Designing a minibinder against bacterial ribosomal protein bL17

The binder covers a mostly helical face of bL17, a protein of the large ribosomal subunit. Nonpolar side chains make up the middle of this face, and charged and polar ones line its rim. All structures and binding outcomes described here come from computation, and none has been measured.

Target sequence: MRHNKKKITLGREKKPREAMFRNLAQSLILHGNIRTTQAKAKALRGVIEPLITIAKKADGLTARRQIQAVLYTDEAINKLVKEVGSKYKDRQGGYTRVIKLPPRKNDGALMARIELV

Starting binder sequence: DDEEEEILRDIMEFFTSIKRRIRKKDGKSRKKYSKIVKEILRTMAEELEKKYPSPKVVRLLLKLLKQ

Structure prediction before any mutation:
Amino acid sequence: MRHNKKKITLGREKKPREAMFRNLAQSLILHGNIRTTQAKAKALRGVIEPLITIAKKADGLTARRQIQAVLYTDEAINKLVKEVGSKYKDRQGGYTRVIKLPPRKNDGALMARIELV
Amino acid sequence: DDEEEEILRDIMEFFTSIKRRIRKKDGKSRKKYSKIVKEILRTMAEELEKKYPSPKVVRLLLKLLKQ
């Protein structure tokens, strides 16, 4: 007889990572900086910088359609396409900065602030 | 090393999930998505190669680009 307790498996691993990174990217766009772990900040650079490169293209409709494949919040998409792309038009990469922060008090996690330059 | 592999795994999972969603669309959407993925993976490979040169990381990224 199969064991009958159904365990609700909530986040055995940090899941879903797609939603987490999408939310982090949208927050970074909307607020200009966010605080997270150093590991997540380093990974977020790999997600956000190509999106900024795409937003810099002059064809805003095409850029918007491509960015909509990744981001969901209209506010973040609009800001990325309309403001952030213009801001970095003359810059070739290096749109973000990662600044180390004091460890998180509860668990000592290595923390960082990632910000748009 | 282990931190680099975790970071790469997180990024790969992110784009694999997006790639799967695009496969539900017609060919024009797939073409646009491939461009986004290629640009992201290229940027990621350049960053990782500068900081933590690893042929394993580069090879995995190139494999993902070739569909």
């Amino acid at each position: 007889m199969r064991h009958n307790k159904k365990k609700i498996t909530l986040g055995r691993e940090k899941k879903p990572r797609e939603a987490m990174f999408r939310n982090l990217a949208q927050s970074l766009i909307l607020h200009g900086n966010i605080r997270t772990t150093q590991a997540k900040a380093k990974a977020l650079r790999g997600v956000i910088e190509p999106l900024i490169t795409i937003a810099k293209k002059a064809d805003g409709l095409t850029a918007r359609r491509q960015i909509q494949a990744v981001l969901y919040t209209d506010e973040a998409i609009n800001k990325l396409v309309k403001e952030v792309g213009s801001k970095y038009k003359d810059r070739q990469g290096g749109y973000t900065r990662v600044i180390k922060l004091p460890p998180r008090k509860n668990d000592g996690a290595l923390m960082a602030r990632i910000e748009l330059v | 090393d282990d931190e680099e592999e975790e970071i790469l795994r997180d990024i790969m999972e992110f784009f694999t999930s997006i790639k799967r969603r695009i496969r539900k669309k017609d060919g024009k959407s797939r073409k646009k998505y491939s461009k986004i993925v290629k640009e992201i993976l290229r940027t990621m490979a350049e960053e990782l190669e500068k900081k933590y040169p690893s042929p394993k990381v580069v090879r995995l990224l190139l494999k993902l680009l070739k569909q």

At the start, the binder's first helix lies across target Phe21, Ala43, Val47 and Val70, with salt bridges to Arg17, Glu18 and Lys42. Its second helix meets target Pro50 and Gln66. Mutations are always in the binder, and each mutant is made from and compared with the template, the best design up to that point.

1. What is the expected binding outcome of I22Y? Result: Likely improved relative to the template. Binder Ile22, in the first helix, has no lasting contact with the target, whereas the longer tyrosine just reaches target Ala69. The ring may cover a little more of the nonpolar edge, although so light a contact hardly explains the gain. I22Y is carried forward.

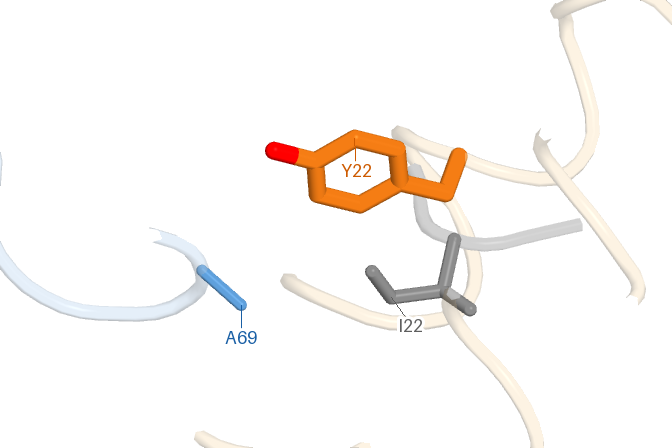
I22Y beside target Ala69, with the old side chain gray, the new one orange and target residues blue. Only one of the repeated predictions is pictured each time, with dashes for its possible hydrogen bonds; the description keeps to bonds found in a majority of the models.

2. Is the I18W mutant predicted to bind better than the template, worse, or the same? Result: Far worse. Binder Ile18, in the first helix, rests against target Glu18 and Val70. With tryptophan there, the binder can no longer be placed reliably on the target. Both side chains are hydrophobic, so the broad indole probably has the wrong size or shape. The template stays.

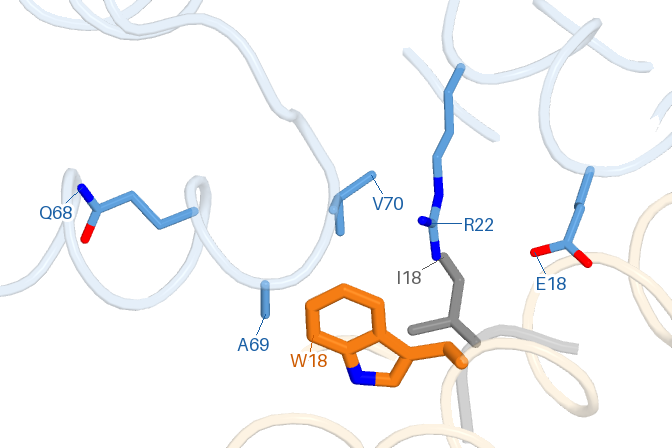
I18W with target Glu18, Arg22, Ala69 and Val70.

3. Would I11V, K25L and I40F together be worth keeping? Result: No, predicted binding declines. In the template, first-helix Ile11 contacts target Ala43 and Gly46, second-helix Ile40 contacts target Ile54 and Val70, and Lys25 sits in a loop with no steady partner. The mutant's placement is uncertain. Shrinking one isoleucine and enlarging the other may spoil a close fit, but their effects cannot be separated here.

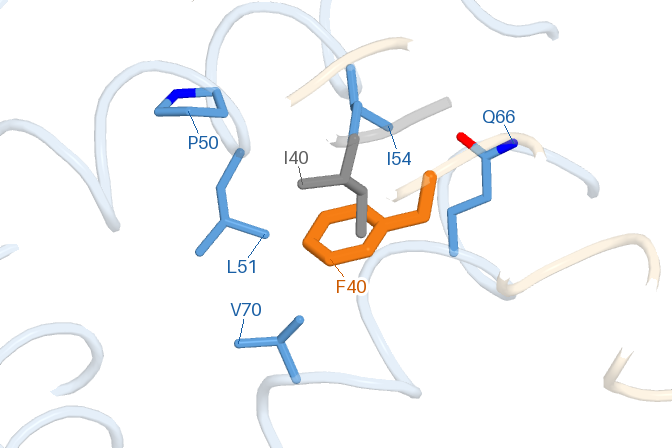
I40F with target Pro50, Leu51, Ile54, Gln66 and Val70.

4. How is binding expected to respond to I18K, R21Q and M44N? Result: Likely much impaired, with no dependable model of the complex. Binder Ile18 and Met44 give nonpolar cover to target Val70 and Pro50, and both become polar. Binder Arg21, though close to the like-charged target Arg22, forms a salt bridge with target Glu18 and hydrogen-bonds to Tyr72. Glutamine cannot supply that charge. Any of these changes could contribute, and none is kept.

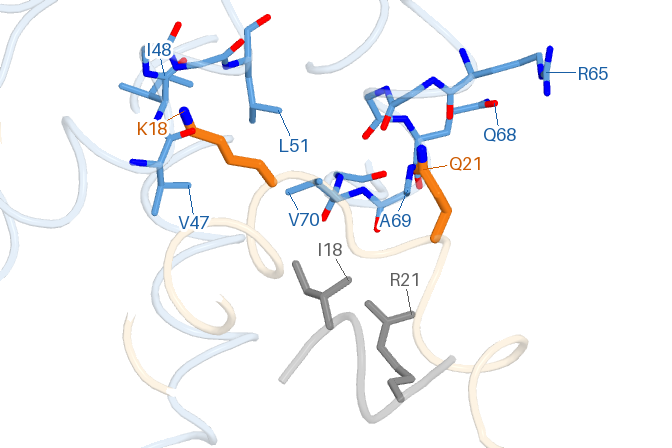
R21Q and I18K laid onto the template's pose, with target residues including Pro50, Gln66, Ala69 and Val70.

5. Do D10N, F14A and F15L make predicted binding better, worse, or the same? Result: Much worse, and the mutant finds no convincing position. All lie in the first helix. Binder Asp10 pairs with target Arg17, while Phe15 only grazes target Gly46. Binder Phe14 nestles among target Glu18, Phe21, Arg22, Val47 and Val70. Losing that ring seems the likeliest cause, though neutralizing Asp10 may add to it.

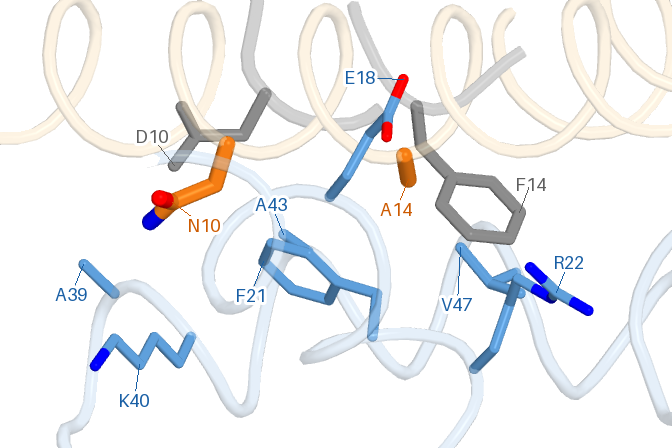
F14A and D10N with target Glu18, Phe21, Arg22, Ala43 and Val47.

6. If K32P, I40F and E47G were adopted, would they be worth keeping? Result: No, predicted binding falls sharply. Binder Lys32 and Glu47 lie near like charges, target Arg65 and Glu49, so removing them might seem helpful. However, Glu47 also hydrogen-bonds to target Thr53, proline and glycine can weaken the second helix, and Phe40 may crowd target Ile54 and Val70. No trustworthy pose remains to distinguish these possibilities.

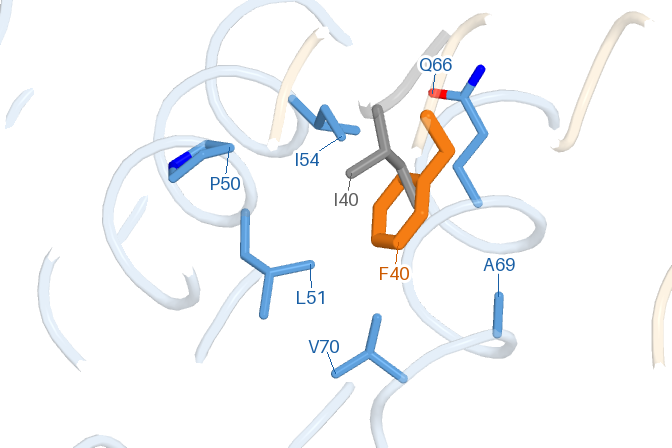
I40F with target Pro50, Leu51, Ile54, Ala69 and Val70.

7. What outcome is expected from I18H, I36K and E47Y? Result: Binding is likely much impaired, and the docking becomes uncertain. Histidine puts a polar ring where binder Ile18 meets target Val70. Binder Ile36, which leans on target Gln66 from the second helix, becomes positive in the neighborhood of target Arg65. Tyrosine replaces Glu47, the partner of target Thr53. Poor fit and repulsion are both plausible causes, and the template stands.

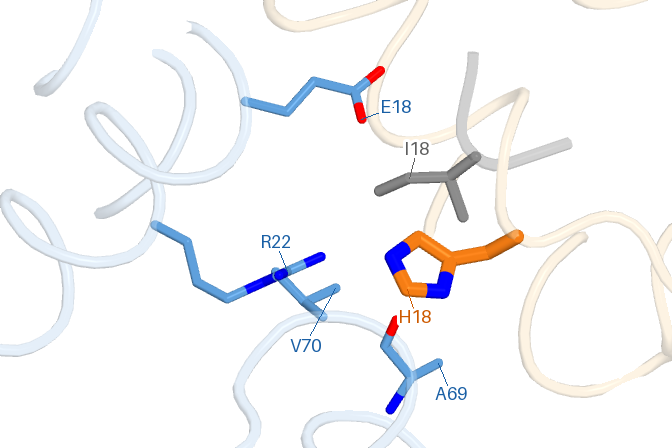
I18H with target Glu18, Arg22, Ala69 and Val70.

8. Is I40R alone predicted to be better, worse, or the same? Result: Far worse. Binder Ile40 fits against target Ile54 and Val70, and the arginine mutant has no well-defined binding mode. A long, charged side chain is probably hard to accommodate on this nonpolar patch. Together with the phenylalanine mutants, this suggests a site suited to a compact hydrophobic residue.

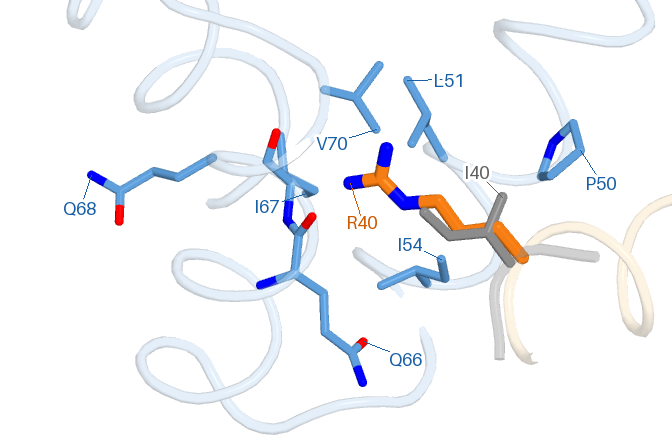
I40R laid onto the template's pose, with target Pro50, Leu51, Ile54 and Val70.

9. Would E39W be worth keeping? Result: No, modelled binding drops steeply. Binder Glu39, in the second helix, only brushes target Gln66, yet tryptophan leaves the binder without a reliable placement. That faint contact does not explain the loss. A large hydrophobic ring may simply be unsuited to this polar edge.

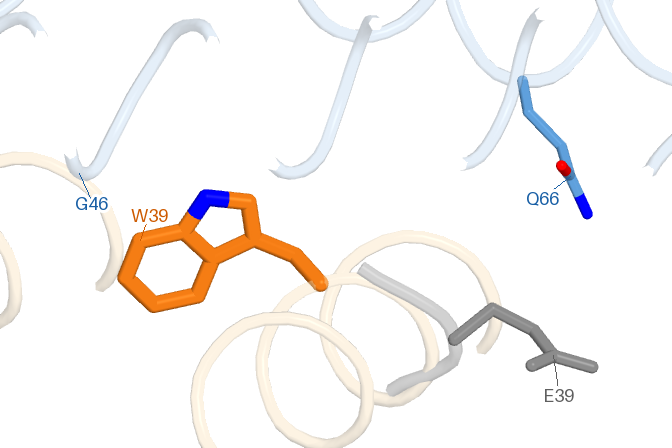
E39W laid onto the template's pose, with target Gly46 and Gln66.

10. What is the expected outcome of I36E, T43F and E47I? Result: Binding is likely comparable to the template's. Binder Glu36 keeps the contact with target Gln66, adding a backbone hydrogen bond to it and a salt bridge with Arg65. Phe43 covers target Pro50 and Thr53, as threonine does. Ile47 trades the Thr53 hydrogen bond and the repulsion from Glu49 for contact with target Gly46 and Pro50. The binder also shifts: its first helix leaves target Lys42 and Ala43 for Ala39, and its Glu6 pairs with target Arg17. Gains and losses may cancel, and the template is unchanged.

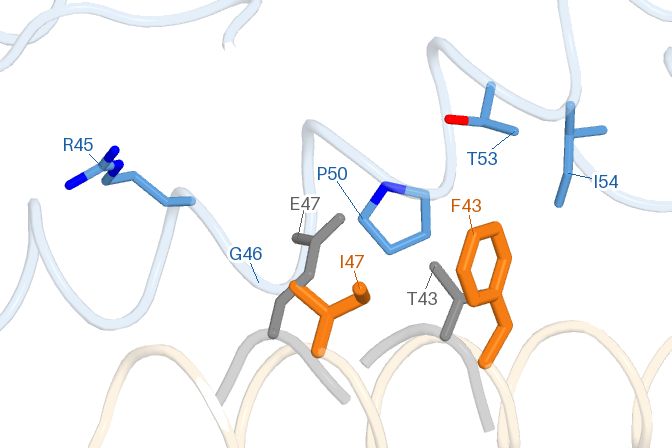
E47I and T43F with target Gly46, Pro50 and Thr53, the old binder laid onto the new pose.

11. Are E13W, I18F and K32T predicted to leave binding better, worse, or the same? Result: Far worse, with no credible pose. In the template, binder Glu13 just reaches target Arg17, and Lys32 sits near target Arg65. Phenylalanine puts another ring in place of Ile18, against target Val70. Crowding there would agree with the I18W result, although this mutant does not isolate it.

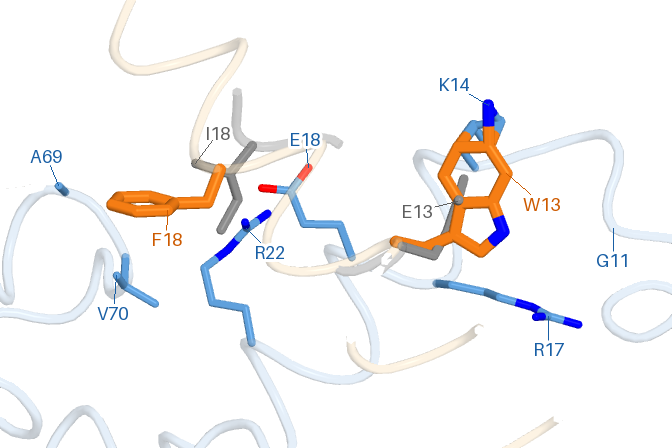
I18F and E13W with target Arg17, Glu18, Arg22, Ala69 and Val70.

12. If F14Q were adopted, would it be worth keeping? Result: No, predicted binding declines greatly, and the binder's position becomes doubtful. Glutamine cannot offer the flat, nonpolar face that binder Phe14 presents to target Phe21, Val47 and Val70. As a lone mutation, it supports the inference from the F14A mutant that this ring anchors the first helix.

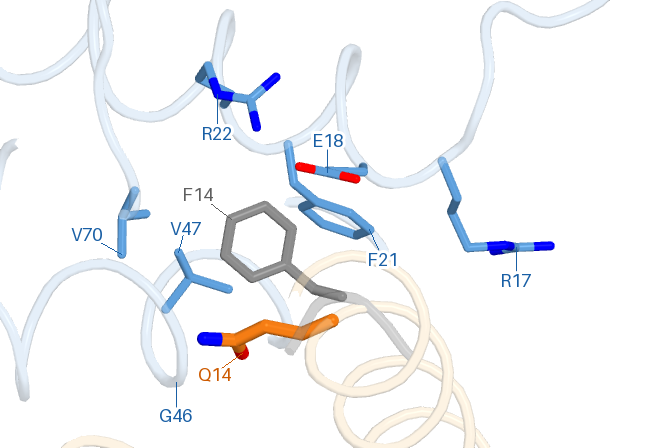
F14Q laid onto the template's pose, with target Phe21, Arg22, Val47 and Val70.

13. How are I7F, I40Y and M44D expected to affect binding? Result: It is likely much impaired, with no secure placement. Binder Ile7, against target Lys42 and Ala43, and Ile40, against target Ile54 and Val70, both become bulky rings. Aspartate replaces the nonpolar contact of binder Met44 with target Pro50 by a negative charge. Crowding or a buried charge could be responsible, and all are discarded.

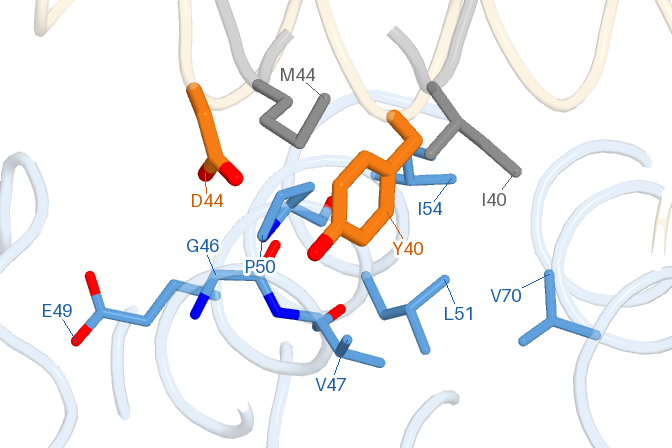
I40Y and M44D laid onto the template's pose, with target Val47, Pro50, Leu51, Ile54 and Val70.

14. Is the mutant with I36E, T43K and M44F predicted to bind better, worse, or the same? Result: Far better. Where binder Met44 meets only target Pro50, Phe44 reaches Val47, Pro50, Leu51 and Val70. Glu36, replacing the isoleucine against target Gln66, again bonds to that residue through the backbone and pairs with Arg65. Lys43 only skims target Pro50, giving up threonine's closer contact with it and Thr53. The binder shifts, with its first helix moving from target Lys42 and Ala43 to Ala39, and its Glu6 pairing with target Lys40. Mutant 10 has Glu36 and a shift without a net gain, so better filling of the hydrophobic patch by Phe44 is a plausible but unproven explanation. All three mutations are carried forward.

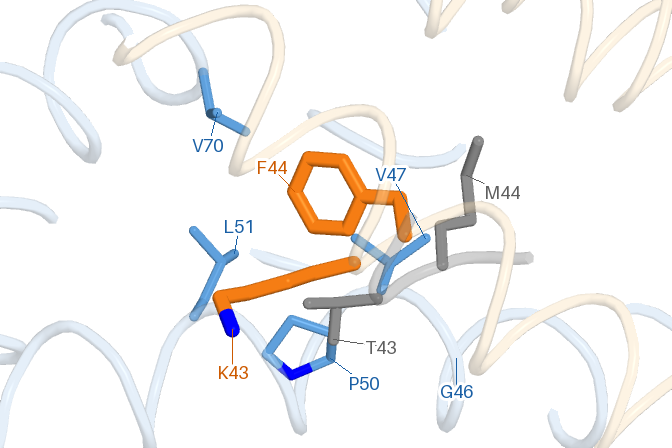
M44F and T43K with target Val47, Pro50, Leu51 and Val70, the old binder laid onto the new pose.

15. Would E47G be worth keeping in the new template? Result: Not especially, as predicted binding barely changes. Binder Glu47 now lies against target Gly46 and Pro50, and glycine retains only a trace of contact with Gly46. Binder Leu48 moves from target Gly46 to Val47, while binder Lys51 comes near the like-charged target Arg45. The side chain at position 47 appears to matter little in this pose, and the template keeps glutamate.

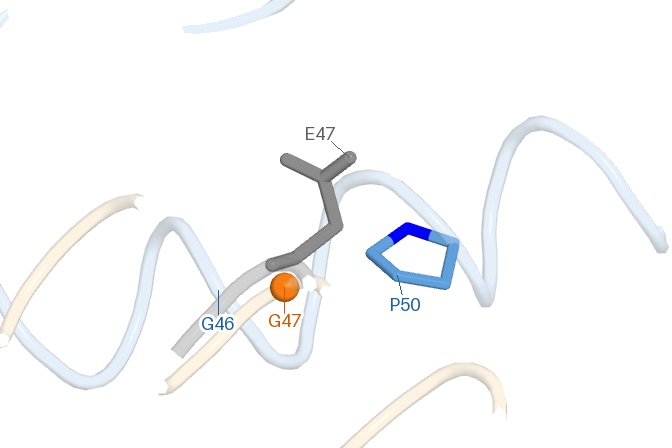
E47G with target Gly46 and Pro50.

16. What is the expected binding outcome of I11V alone? Result: Likely much impaired. Binder Ile11 now contacts target Phe21, and so does valine, so the local contacts do not explain the loss. Elsewhere, binder Asp10 and Glu13 engage target Arg17, but the salt bridge from binder Glu6 to target Lys40 disappears. Binder Leu48 and Tyr52 also lose touch with target Gly46 and Ala39. The missing methyl group may alter how the helices sit, and isoleucine is retained.

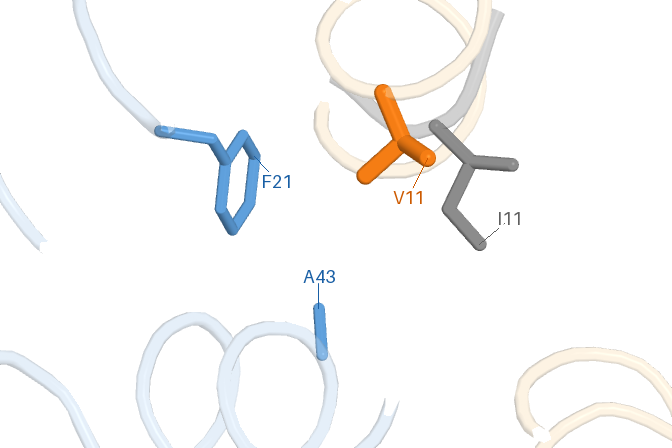
I11V with target Phe21 and Ala43.

17. Is K56L predicted to be better, worse, or the same? Result: Far worse, with no reliable model of the complex. Binder Lys56 lies in the third helix and has no persistent target contact, so the interface offers no explanation. Replacing a charge with a hydrophobic group might disturb the binder itself. The mutation is not kept.

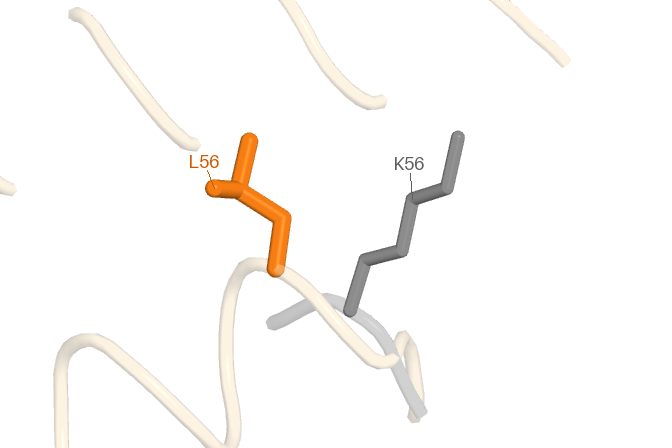
K56L laid onto the template's pose, with no target residue close enough to draw.

The best design overall is mutant 14, which carries I22Y, I36E, T43K and M44F. It is predicted to bind far better than the starting design, and its interface is modelled with confidence.

Final binder sequence: DDEEEEILRDIMEFFTSIKRRYRKKDGKSRKKYSKEVKEILRKFAEELEKKYPSPKVVRLLLKLLKQ

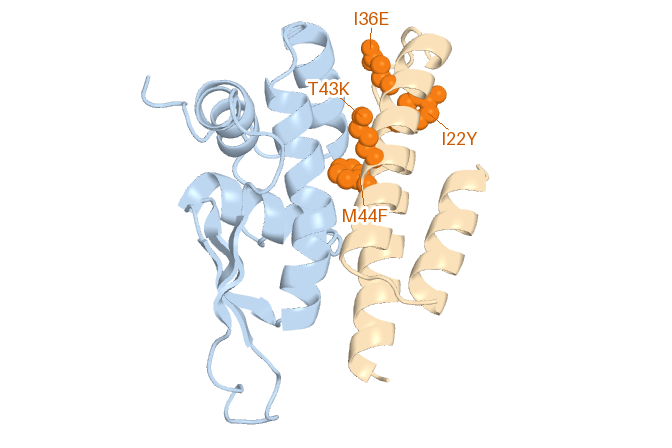
The final complex, with the target pale blue, the binder pale orange and side chains that differ from the start shown as orange spheres.

For this target, the predictions favor close hydrophobic cover of Phe21, Val47, Pro50, Leu51, Ile54 and Val70. Aromatic rings suit binder positions 14 and 44, both of which reach target Val47 and Val70. Around them, isoleucine is favored at position 11 against target Phe21, at 18 against Ala69 and Val70, and at 40 against Ile54 and Val70. Tyrosine at 22 brings a predicted gain, though it has no firm contact in the final model.

At the rim, the favored design matches binder Glu36 to target Arg65 and binder Glu6 to target Lys40, and hydrogen-bonds binder Glu39 to target Gln66. Positions 43 and 47 appear more tolerant.

The predictions argue against polar replacements at 14 and 44, bulky rings or charges at 18 and 40, and shortening Ile11, although several of these were tested only in combination. They also disfavor tryptophan at 39 and leucine at 56, so a position with little or no target contact is not necessarily free to change.